Student: Which surface does the binder cover on this target, a four helix bundle protein from the Terrabacteria group?

The target sequence is: MEYKSSEGLLVSKRSEALLNRIYPALVNFPKAEKFALCTEIKQNFYHLIKFIEMANSVKSKRRTYAQEADGHLQTVKVLIRLSKNRKYIGTGFYREIDAELTHINKLLSGFIRSAGK

The starting minibinder, of 80 residues, is: DEDEDEDEDDEESRVRLVRMIFREFVEFMRDALEEIEKILEEAEKSGDTEKAREEIEQIAKAMEKSAKRFLKSLKLLLED

Predicted structure:
């Protein structure tokens, strides 16, 4: 099977759980954001999760895929902060999501450092 | 390289993940095109073409970003 790294599995599971927390909040964004901020958050998050899955499945390119996932993670962090700044999400919710994104970021960085060495 | 033997499913996993990304891309594009059609229908009935143009431009930019994201992912997955 494809699960060869416990770090990669943990990052994947936490990212999926976080997306499930964010999805309901996106419903409350203004309709004008459906194909703007909401789309950008969803698609970057989806690609984050998929590149982590690829990194777990393809050892020969693990570092490359995990680095691509990191690019998507950084974009998600910016978009979530923008959502808070535009008051689409409350400060309390933002703090919870940002803390989890930071935790995922630390795990992904460790995964990248261990990959390809 | 023992891990490469255990990972002999790498090509199948890669294809499966490419199909998943492609499916999500197709679903997004379908939703975007349906919304554009709805906006055009409403504009024909109301005559409000300024709002329609603005909304369609936003969707078109989102479609372009989605396509670029998909193509970049596809290239990375097909490279050895």
């Amino acid at each position: 099977m494809e699960y060869k790294s416990s770090e990669g599995l943990l990052v994947s599971k936490r990212s999926e759980a976080l997306l499930n927390r964010i999805y309901p909040a996106l419903v409350n964004f203004p309709k004008a954001e459906k194909f703007a901020l909401c789309t950008e958050i969803k698609q970057n998050f989806y690609h984050l999760i998929k590149f982590i899955e690829m990194a777990n499945s393809v050892k020969s390119k693990r570092r490359t895929y995990a680095q691509e996932a990191d690019g998507h993670l950084q974009t998600v962090k910016v978009l979530i902060r923008l959502s808070k700044n535009r008051k689409y999400i409350g400060t309390g919710f933002y703090r919870e999501i940002d803390a989890e994104l930071t935790h995922i970021n630390k795990l992904l960085s460790g995964f990248i450092r261990s990959a390809g060495k | 390289d023992e891990d490469e033997d255990e990972d002999e499913d790498d090509e199948e996993s890669r294809v499966r993940l490419v199909r998943m990304i492609f499916r999500e891309f197709v679903e997004f594009m379908r939703d975007a095109l349906e919304e554009i059609e709805k906006i055009l229908e409403e504009a024909e009935k109301s005559g409000d073409t300024e709002k329609a143009r603005e909304e369609i431009e936003q969707i078109a930019k989102a479609m372009e970003k989605s396509a670029k994201r998909f193509l970049k992912s596809l290239k990375l997955l097909l490279e050895d």

Tutor: Its two helices cover a mostly helical face, from the target's Phe35 past Gln43, His47, Phe51 and Met54 to the loop around Val58. All structures and outcomes here are computed predictions, not measurements.

Student: Would serine in place of the binder's Glu79 improve on the incumbent, our best design so far?

Tutor: No, it's predicted to be a lateral change. This loop position keeps its backbone hydrogen bond to the target's Lys61 and adds another bond to it, perhaps too exposed to water to matter. Glu79 stays.

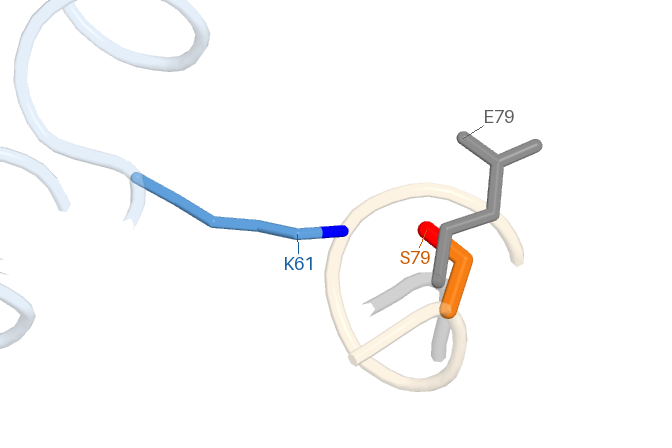
Serine in place of Glu79 near the target's Lys61, with the old side chain gray, the new one orange and the target's residue blue. Here and below, any dashes link polar atoms that lie close in one sampled model; some don't hold up in repeat predictions, and the text doesn't count them.

Student: Is binding worse with tryptophan in place of Arg69, isoleucine in place of Leu77 and proline in place of Asp80?

Tutor: Yes, predicted binding is worse. In the incumbent's second helix, Arg69 forms a salt bridge with the target's Glu40 and a hydrogen bond with its Gln43. Tryptophan lacks that charge, but the variant has no reliable pose, so blame is uncertain.

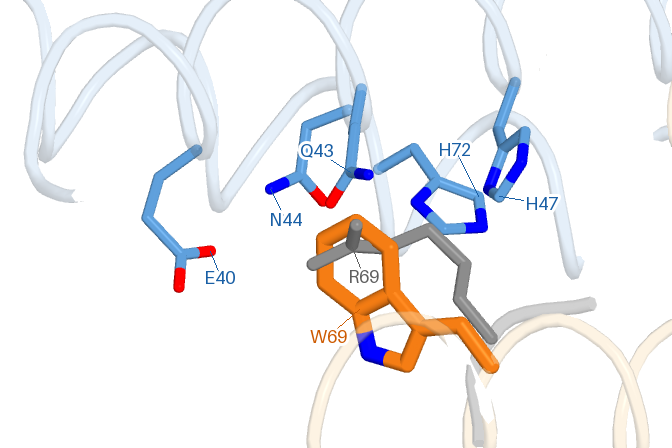
Tryptophan in place of Arg69, with the target's Glu40, Gln43, His47 and His72.

Student: Does binding get worse or better with phenylalanine in place of Glu24 and tyrosine in place of Glu79?

Tutor: Most likely worse, by prediction. Glu24, in the binder's first helix, rests against the target's Tyr46. An aromatic partner might seem attractive there, but this variant cannot be placed confidently, and neither ring's effect is isolated.

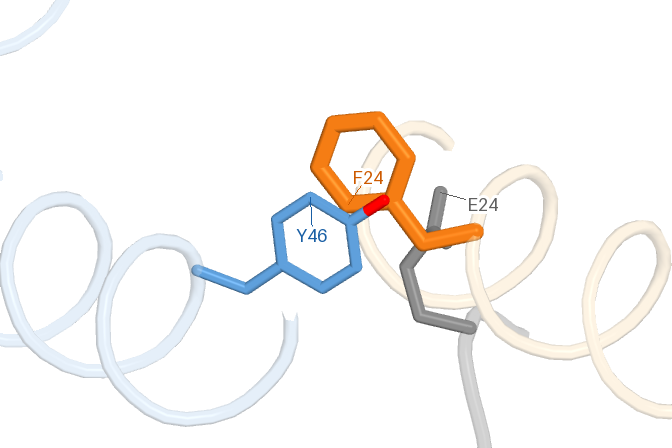
Phenylalanine in place of Glu24, beside the target's Tyr46.

Student: I need a binder at least as good as the incumbent. Does glutamate in place of Asp9 clear that bar?

Tutor: Yes, it matches it in predicted binding. Neither acid makes lasting contact with the target, and Asp9 stays.

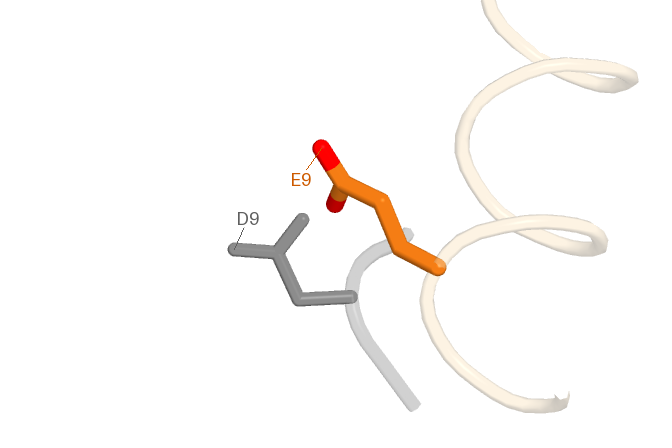
Glutamate in place of Asp9, with no target residue close enough to draw.

Student: Rate this combination: glutamate in place of Asp10, leucine in place of the binder's Ala32 and asparagine in place of Ser66.

Tutor: Most likely harmful to modelled binding. Originally, Asp10 leans on the target's Val58, Ala32 grazes its Phe35, and Ser66 hydrogen-bonds to its Gln43. Every replacement is larger, so crowding is possible, but there is no dependable pose to check.

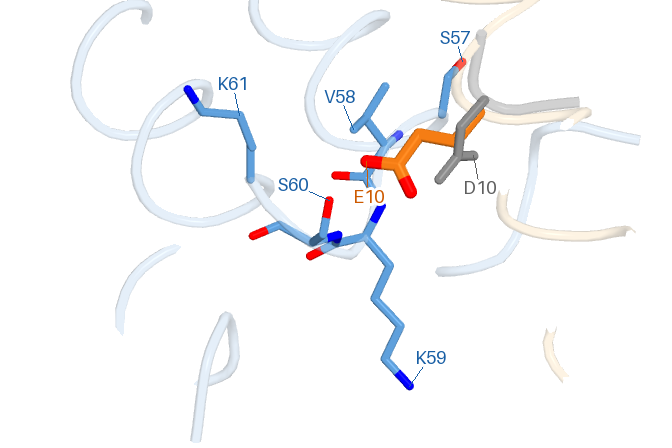
Glutamate in place of Asp10, overlaid on the earlier design's pose near the target's Val58 and Lys59.

Student: Would lysine in place of Ile21 bind better or worse than the incumbent?

Tutor: Worse, the prediction says. Ile21 lies against the target's Lys50, whose long hydrocarbon stem suits a nonpolar neighbour. The new arrangement is uncertain, but lysine plausibly trades that packing for repulsion between positive charges.

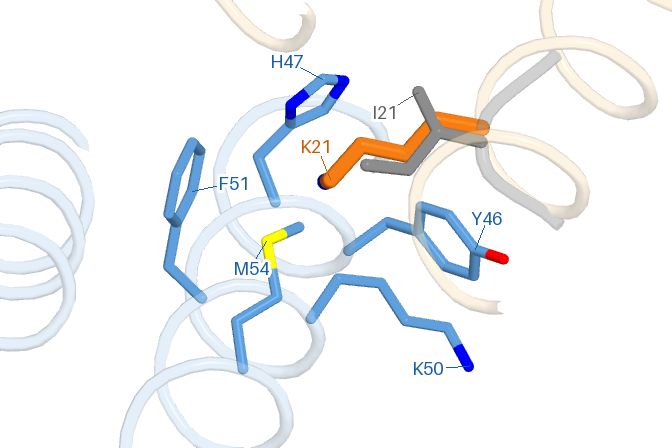
Lysine in place of Ile21, overlaid on the earlier design's pose near the target's Lys50, Phe51 and Met54.

Student: Would switching to serine in place of Asp7 and glutamate in place of Asp10 improve our binder?

Tutor: Yes, a predicted improvement, and this becomes the incumbent. Glu10 still touches the target's Val58 and now hydrogen-bonds to the backbone of its Lys59, while the binder's Met20 gains a backbone hydrogen bond to the target's Tyr46. Position 7 has no steady contact either way. Glutamate's longer reach is a plausible cause, though the mutations come together.

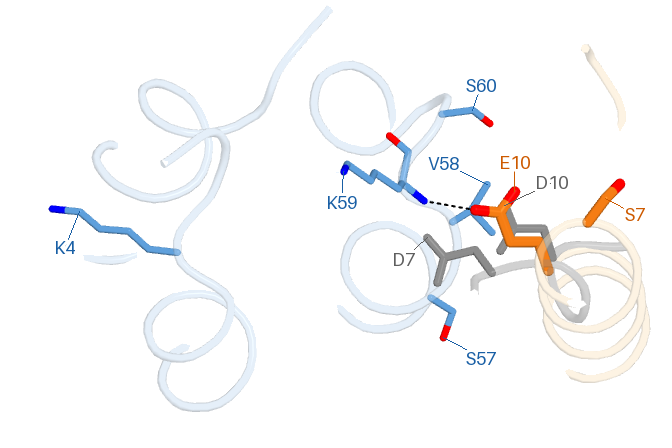
Glutamate in place of Asp10 and serine in place of Asp7, with the target's Val58, Lys59 and Ser60.

Student: Is binding worse with lysine in place of Leu17, tyrosine in place of the binder's Ala32 and tyrosine in place of Leu76?

Tutor: Yes, it's predicted to be far worse. Leu17 normally sits against the target's Glu53 and Met54, and Leu76 against its Phe51 and Glu68. Added charge or bulk may spoil that fit, though the variant's placement is unresolved.

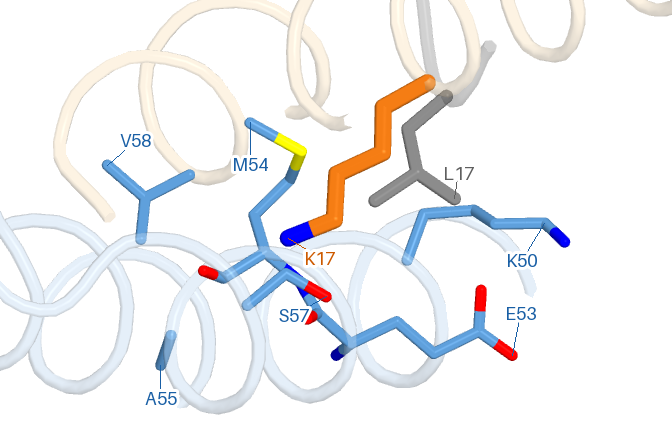
Lysine in place of Leu17, overlaid on the earlier design's pose near the target's Glu53 and Met54.

Student: Does binding get worse or better with isoleucine in place of Leu77 alone?

Tutor: Most likely better, as modelled, and it is carried forward. Isoleucine keeps the packing against the target's Phe51 and Met54 and the backbone hydrogen bond to its Tyr65, but no longer packs against that tyrosine. Branching nearer the backbone may fit better; the contacts alone don't explain the gain.

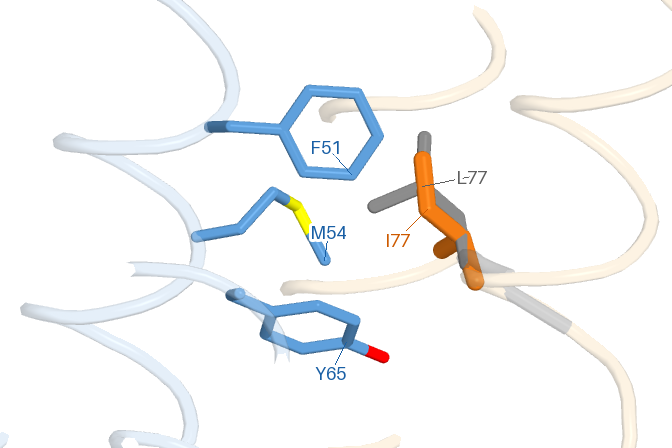
Isoleucine in place of Leu77, with the target's Phe51, Met54 and Tyr65.

Student: Does a variant with valine in place of Ser13, glutamate in place of Met20 and glutamate in place of Asp31 at least equal the incumbent?

Tutor: Yes, it surpasses it in predicted binding, and all three are kept. Val13 settles against the target's Ser57, which serine only brushes. Glu20 turns packing against the target's Lys50 into a salt bridge, despite the like charge of its Glu53 nearby. Glu31 bridges to the target's Lys34 and rests on its Phe35. Acids suit those lysines, but no mutation earns sole credit.

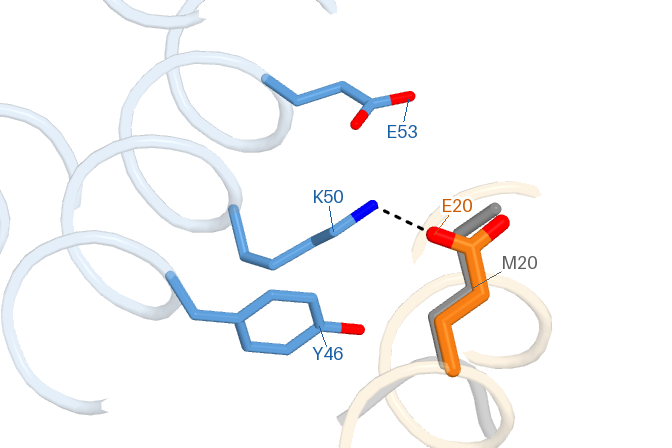
Glutamate in place of Met20, with the target's Tyr46, Lys50 and Glu53.

Student: Rate asparagine in place of Glu6.

Tutor: Most likely neutral for predicted binding. A glancing contact with the target's Lys59 disappears, and the binder's Val13 picks up the target's Val58. Glu6 stays.

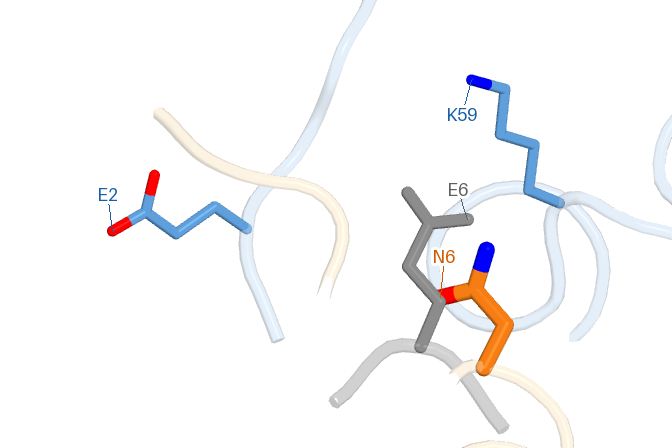
Asparagine in place of Glu6, with the target's Glu2 and Lys59.

Student: On this incumbent, would glutamate in place of Asp9 bind better or worse?

Tutor: Neither; computed binding is about the same. Position 9 still has no steady partner. The binder's Val13 gains the target's Val58, while the binder's Arg14 loses the target's Met54. The incumbent stands.

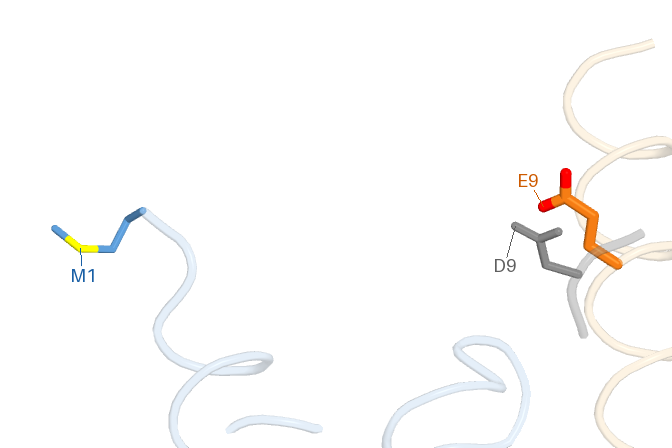
Glutamate in place of Asp9, with the target's Met1.

Student: Would we gain from glutamate in place of Ile21, valine in place of Ile59 and tryptophan in place of Arg69?

Tutor: No, that's a large predicted setback. The incumbent uses Ile21 against the target's Lys50, Ile59 against its Phe35, and Arg69 against its Glu40, Gln43, His47 and His72. Disturbing them together may remove too much support, but no trustworthy pose shows how.

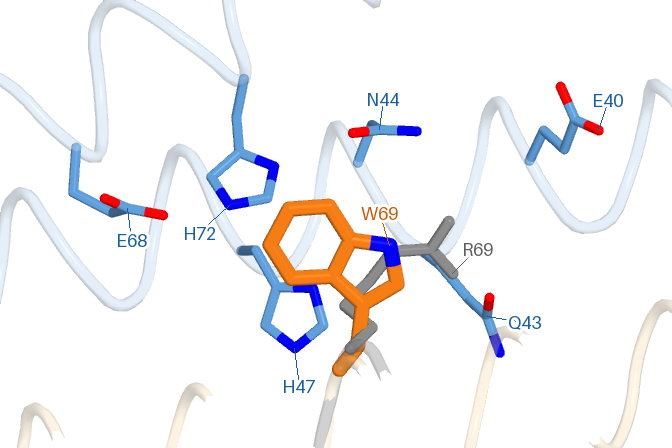
Tryptophan in place of Arg69, with the target's Glu40, Gln43, His47 and His72.

Student: Is binding worse with alanine in place of both Glu20 and Ser73?

Tutor: No, the predictions are comparable, and the incumbent stays. The salt bridge to the target's Lys50 and hydrogen bond to its His47 go, as do links elsewhere to its Lys34 and Ala32. Ala73 still meets the target's Phe51. Relief of repulsion from the target's Glu53 may offset the losses.

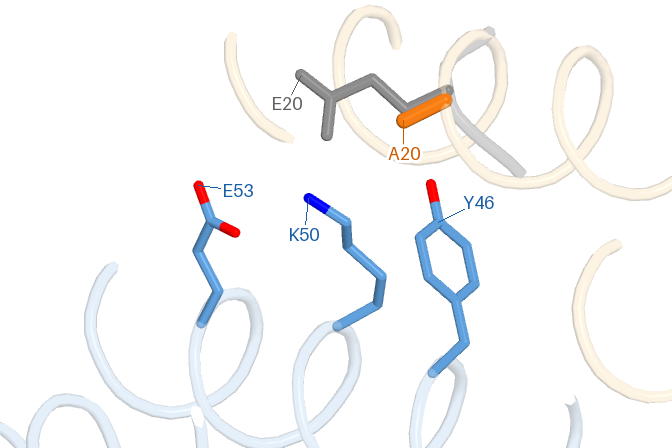
Alanine in place of Glu20, with the target's Tyr46, Lys50 and Glu53.

Student: Does binding get worse or better with asparagine in place of Arg16, phenylalanine in place of Ala62 and isoleucine in place of Lys72?

Tutor: Most likely far worse, as computed. Phe62 reaches beyond the target's Phe35 to its Ala36 and Glu40, but the salt bridges from Arg16 to the target's Glu53 and from Lys72 to its Glu68 vanish. Links to its Lys34 and Ala32 go too. Lost charge pairing, crowding by the ring, or both could be responsible.

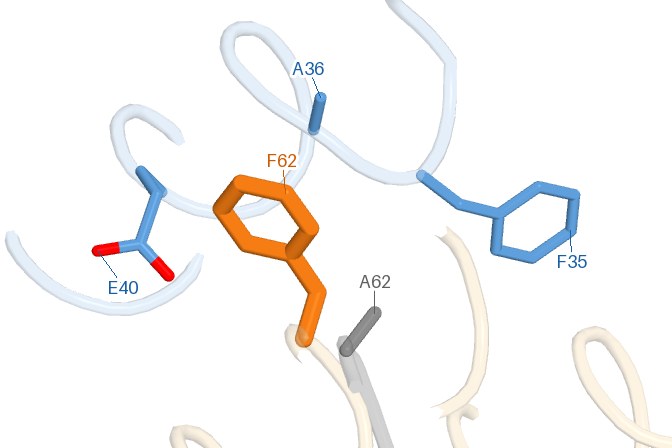
Phenylalanine in place of Ala62, with the target's Phe35, Ala36 and Glu40.

Student: Does phenylalanine in place of Asp5, with tryptophan in place of Arg69, meet the incumbent's standard?

Tutor: No, its predicted binding falls short. Position 5 has no steady contact before or after. Tryptophan still lies against the target's His47 and His72 but loses arginine's bonds to its Glu40 and Gln43, and the binder's Ser73 and Gln58 lose contacts too. Although the binder's Lys65 now bridges to that glutamate, arginine's mix of charge and hydrogen bonding seems hard to replace.

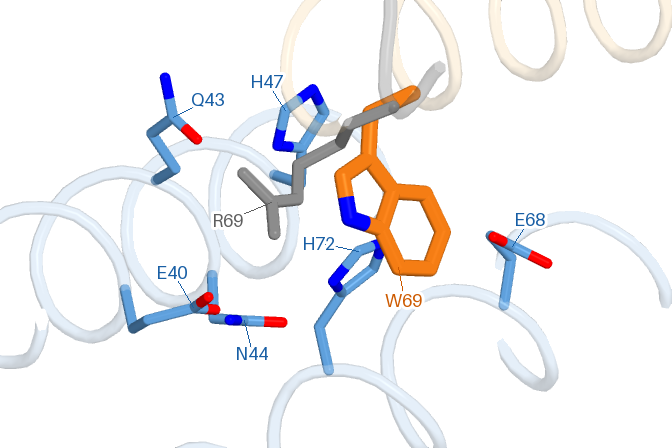
Tryptophan in place of Arg69, with the target's Glu40, Gln43, His47 and His72.

Student: Rate tyrosine in place of Glu20 together with glutamine in place of Phe28.

Tutor: Most likely very harmful to predicted binding. Tyr20 touches the target's Lys50 without a salt bridge, and Gln28 meets its Gln43 instead of its Phe35 and Thr39. The binder's Leu17, Glu31 and Ser66 also lose contacts. Since the variant with alanine at position 20 holds level, I suspect the loss of Phe28's nonpolar ring, though tyrosine's bulk could contribute.

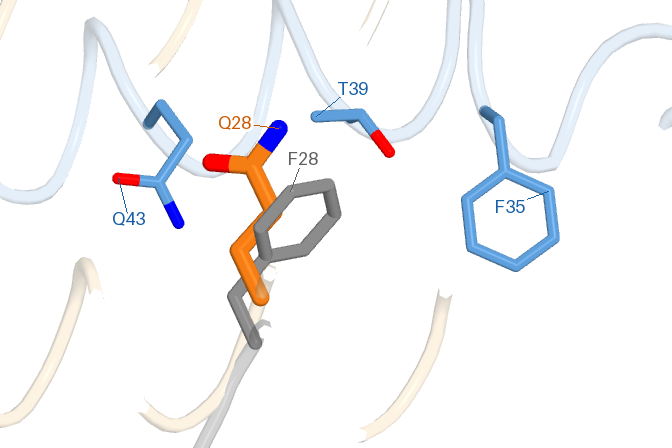
Glutamine in place of Phe28, with the target's Phe35, Thr39 and Gln43.

Student: Would glutamine in place of Glu24 bind better or worse than the incumbent?

Tutor: Neither; expected binding is about the same. Both similarly shaped side chains rest on the target's Tyr46, suggesting that charge matters little here. The binder's Val13 also gains the target's Val58. Glu24 stays.

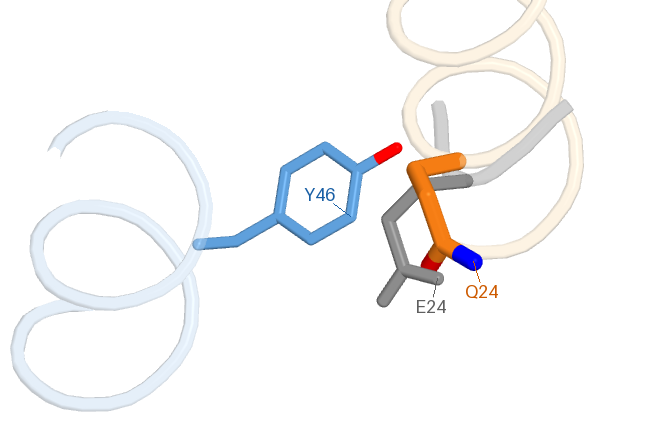
Glutamine in place of Glu24, beside the target's Tyr46.

Student: Which design is best overall?

Tutor: The incumbent carrying Ser7, Glu10, Val13, Glu20, Glu31 and Ile77. It is predicted to bind far better than the start, with a confidently modelled interface.

Its sequence is: DEDEDESEDEEEVRVRLVREIFREFVEFMREALEEIEKILEEAEKSGDTEKAREEIEQIAKAMEKSAKRFLKSLKLILED

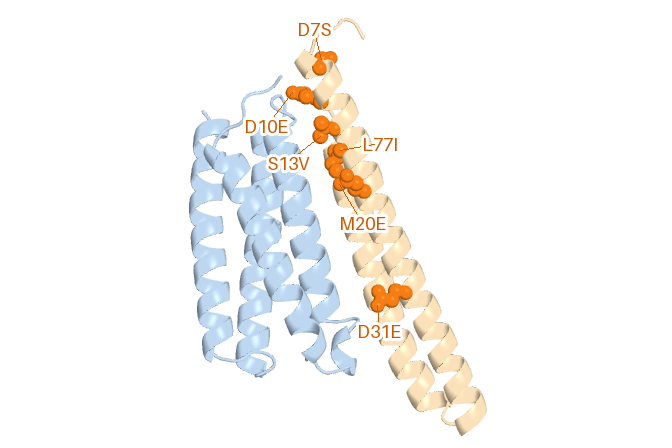
The whole final complex, with the target pale blue, the binder pale orange and side chains that differ from the start as orange spheres.

Student: What does this target want from a binder?

Tutor: The predictions favor fitted nonpolar side chains: the binder's Phe28, Ile59 and small Ala62 around the target's Phe35, Ile21 against its Lys50, and Leu17, Leu76 and Ile77 over its Phe51 and Met54 patch. Among these, only positions 21 and 77 are tested alone.

They also favor complementary charges: the binder's Arg69, Arg16 and Lys72 facing the target's Glu40, Glu53 and Glu68, respectively. Glutamates reaching the target's Lys59 backbone, Lys34 and Lys50 accompany gains, though the bridges to the last two appear dispensable. Binder positions 6, 9, 24 and 79 tolerate the modest polar swaps tried.

They disfavor lysine at binder position 21 and, with less certain individual blame, combinations that put tryptophan at 69, make the nonpolar contacts polar, or add bulk beside the target's Phe35.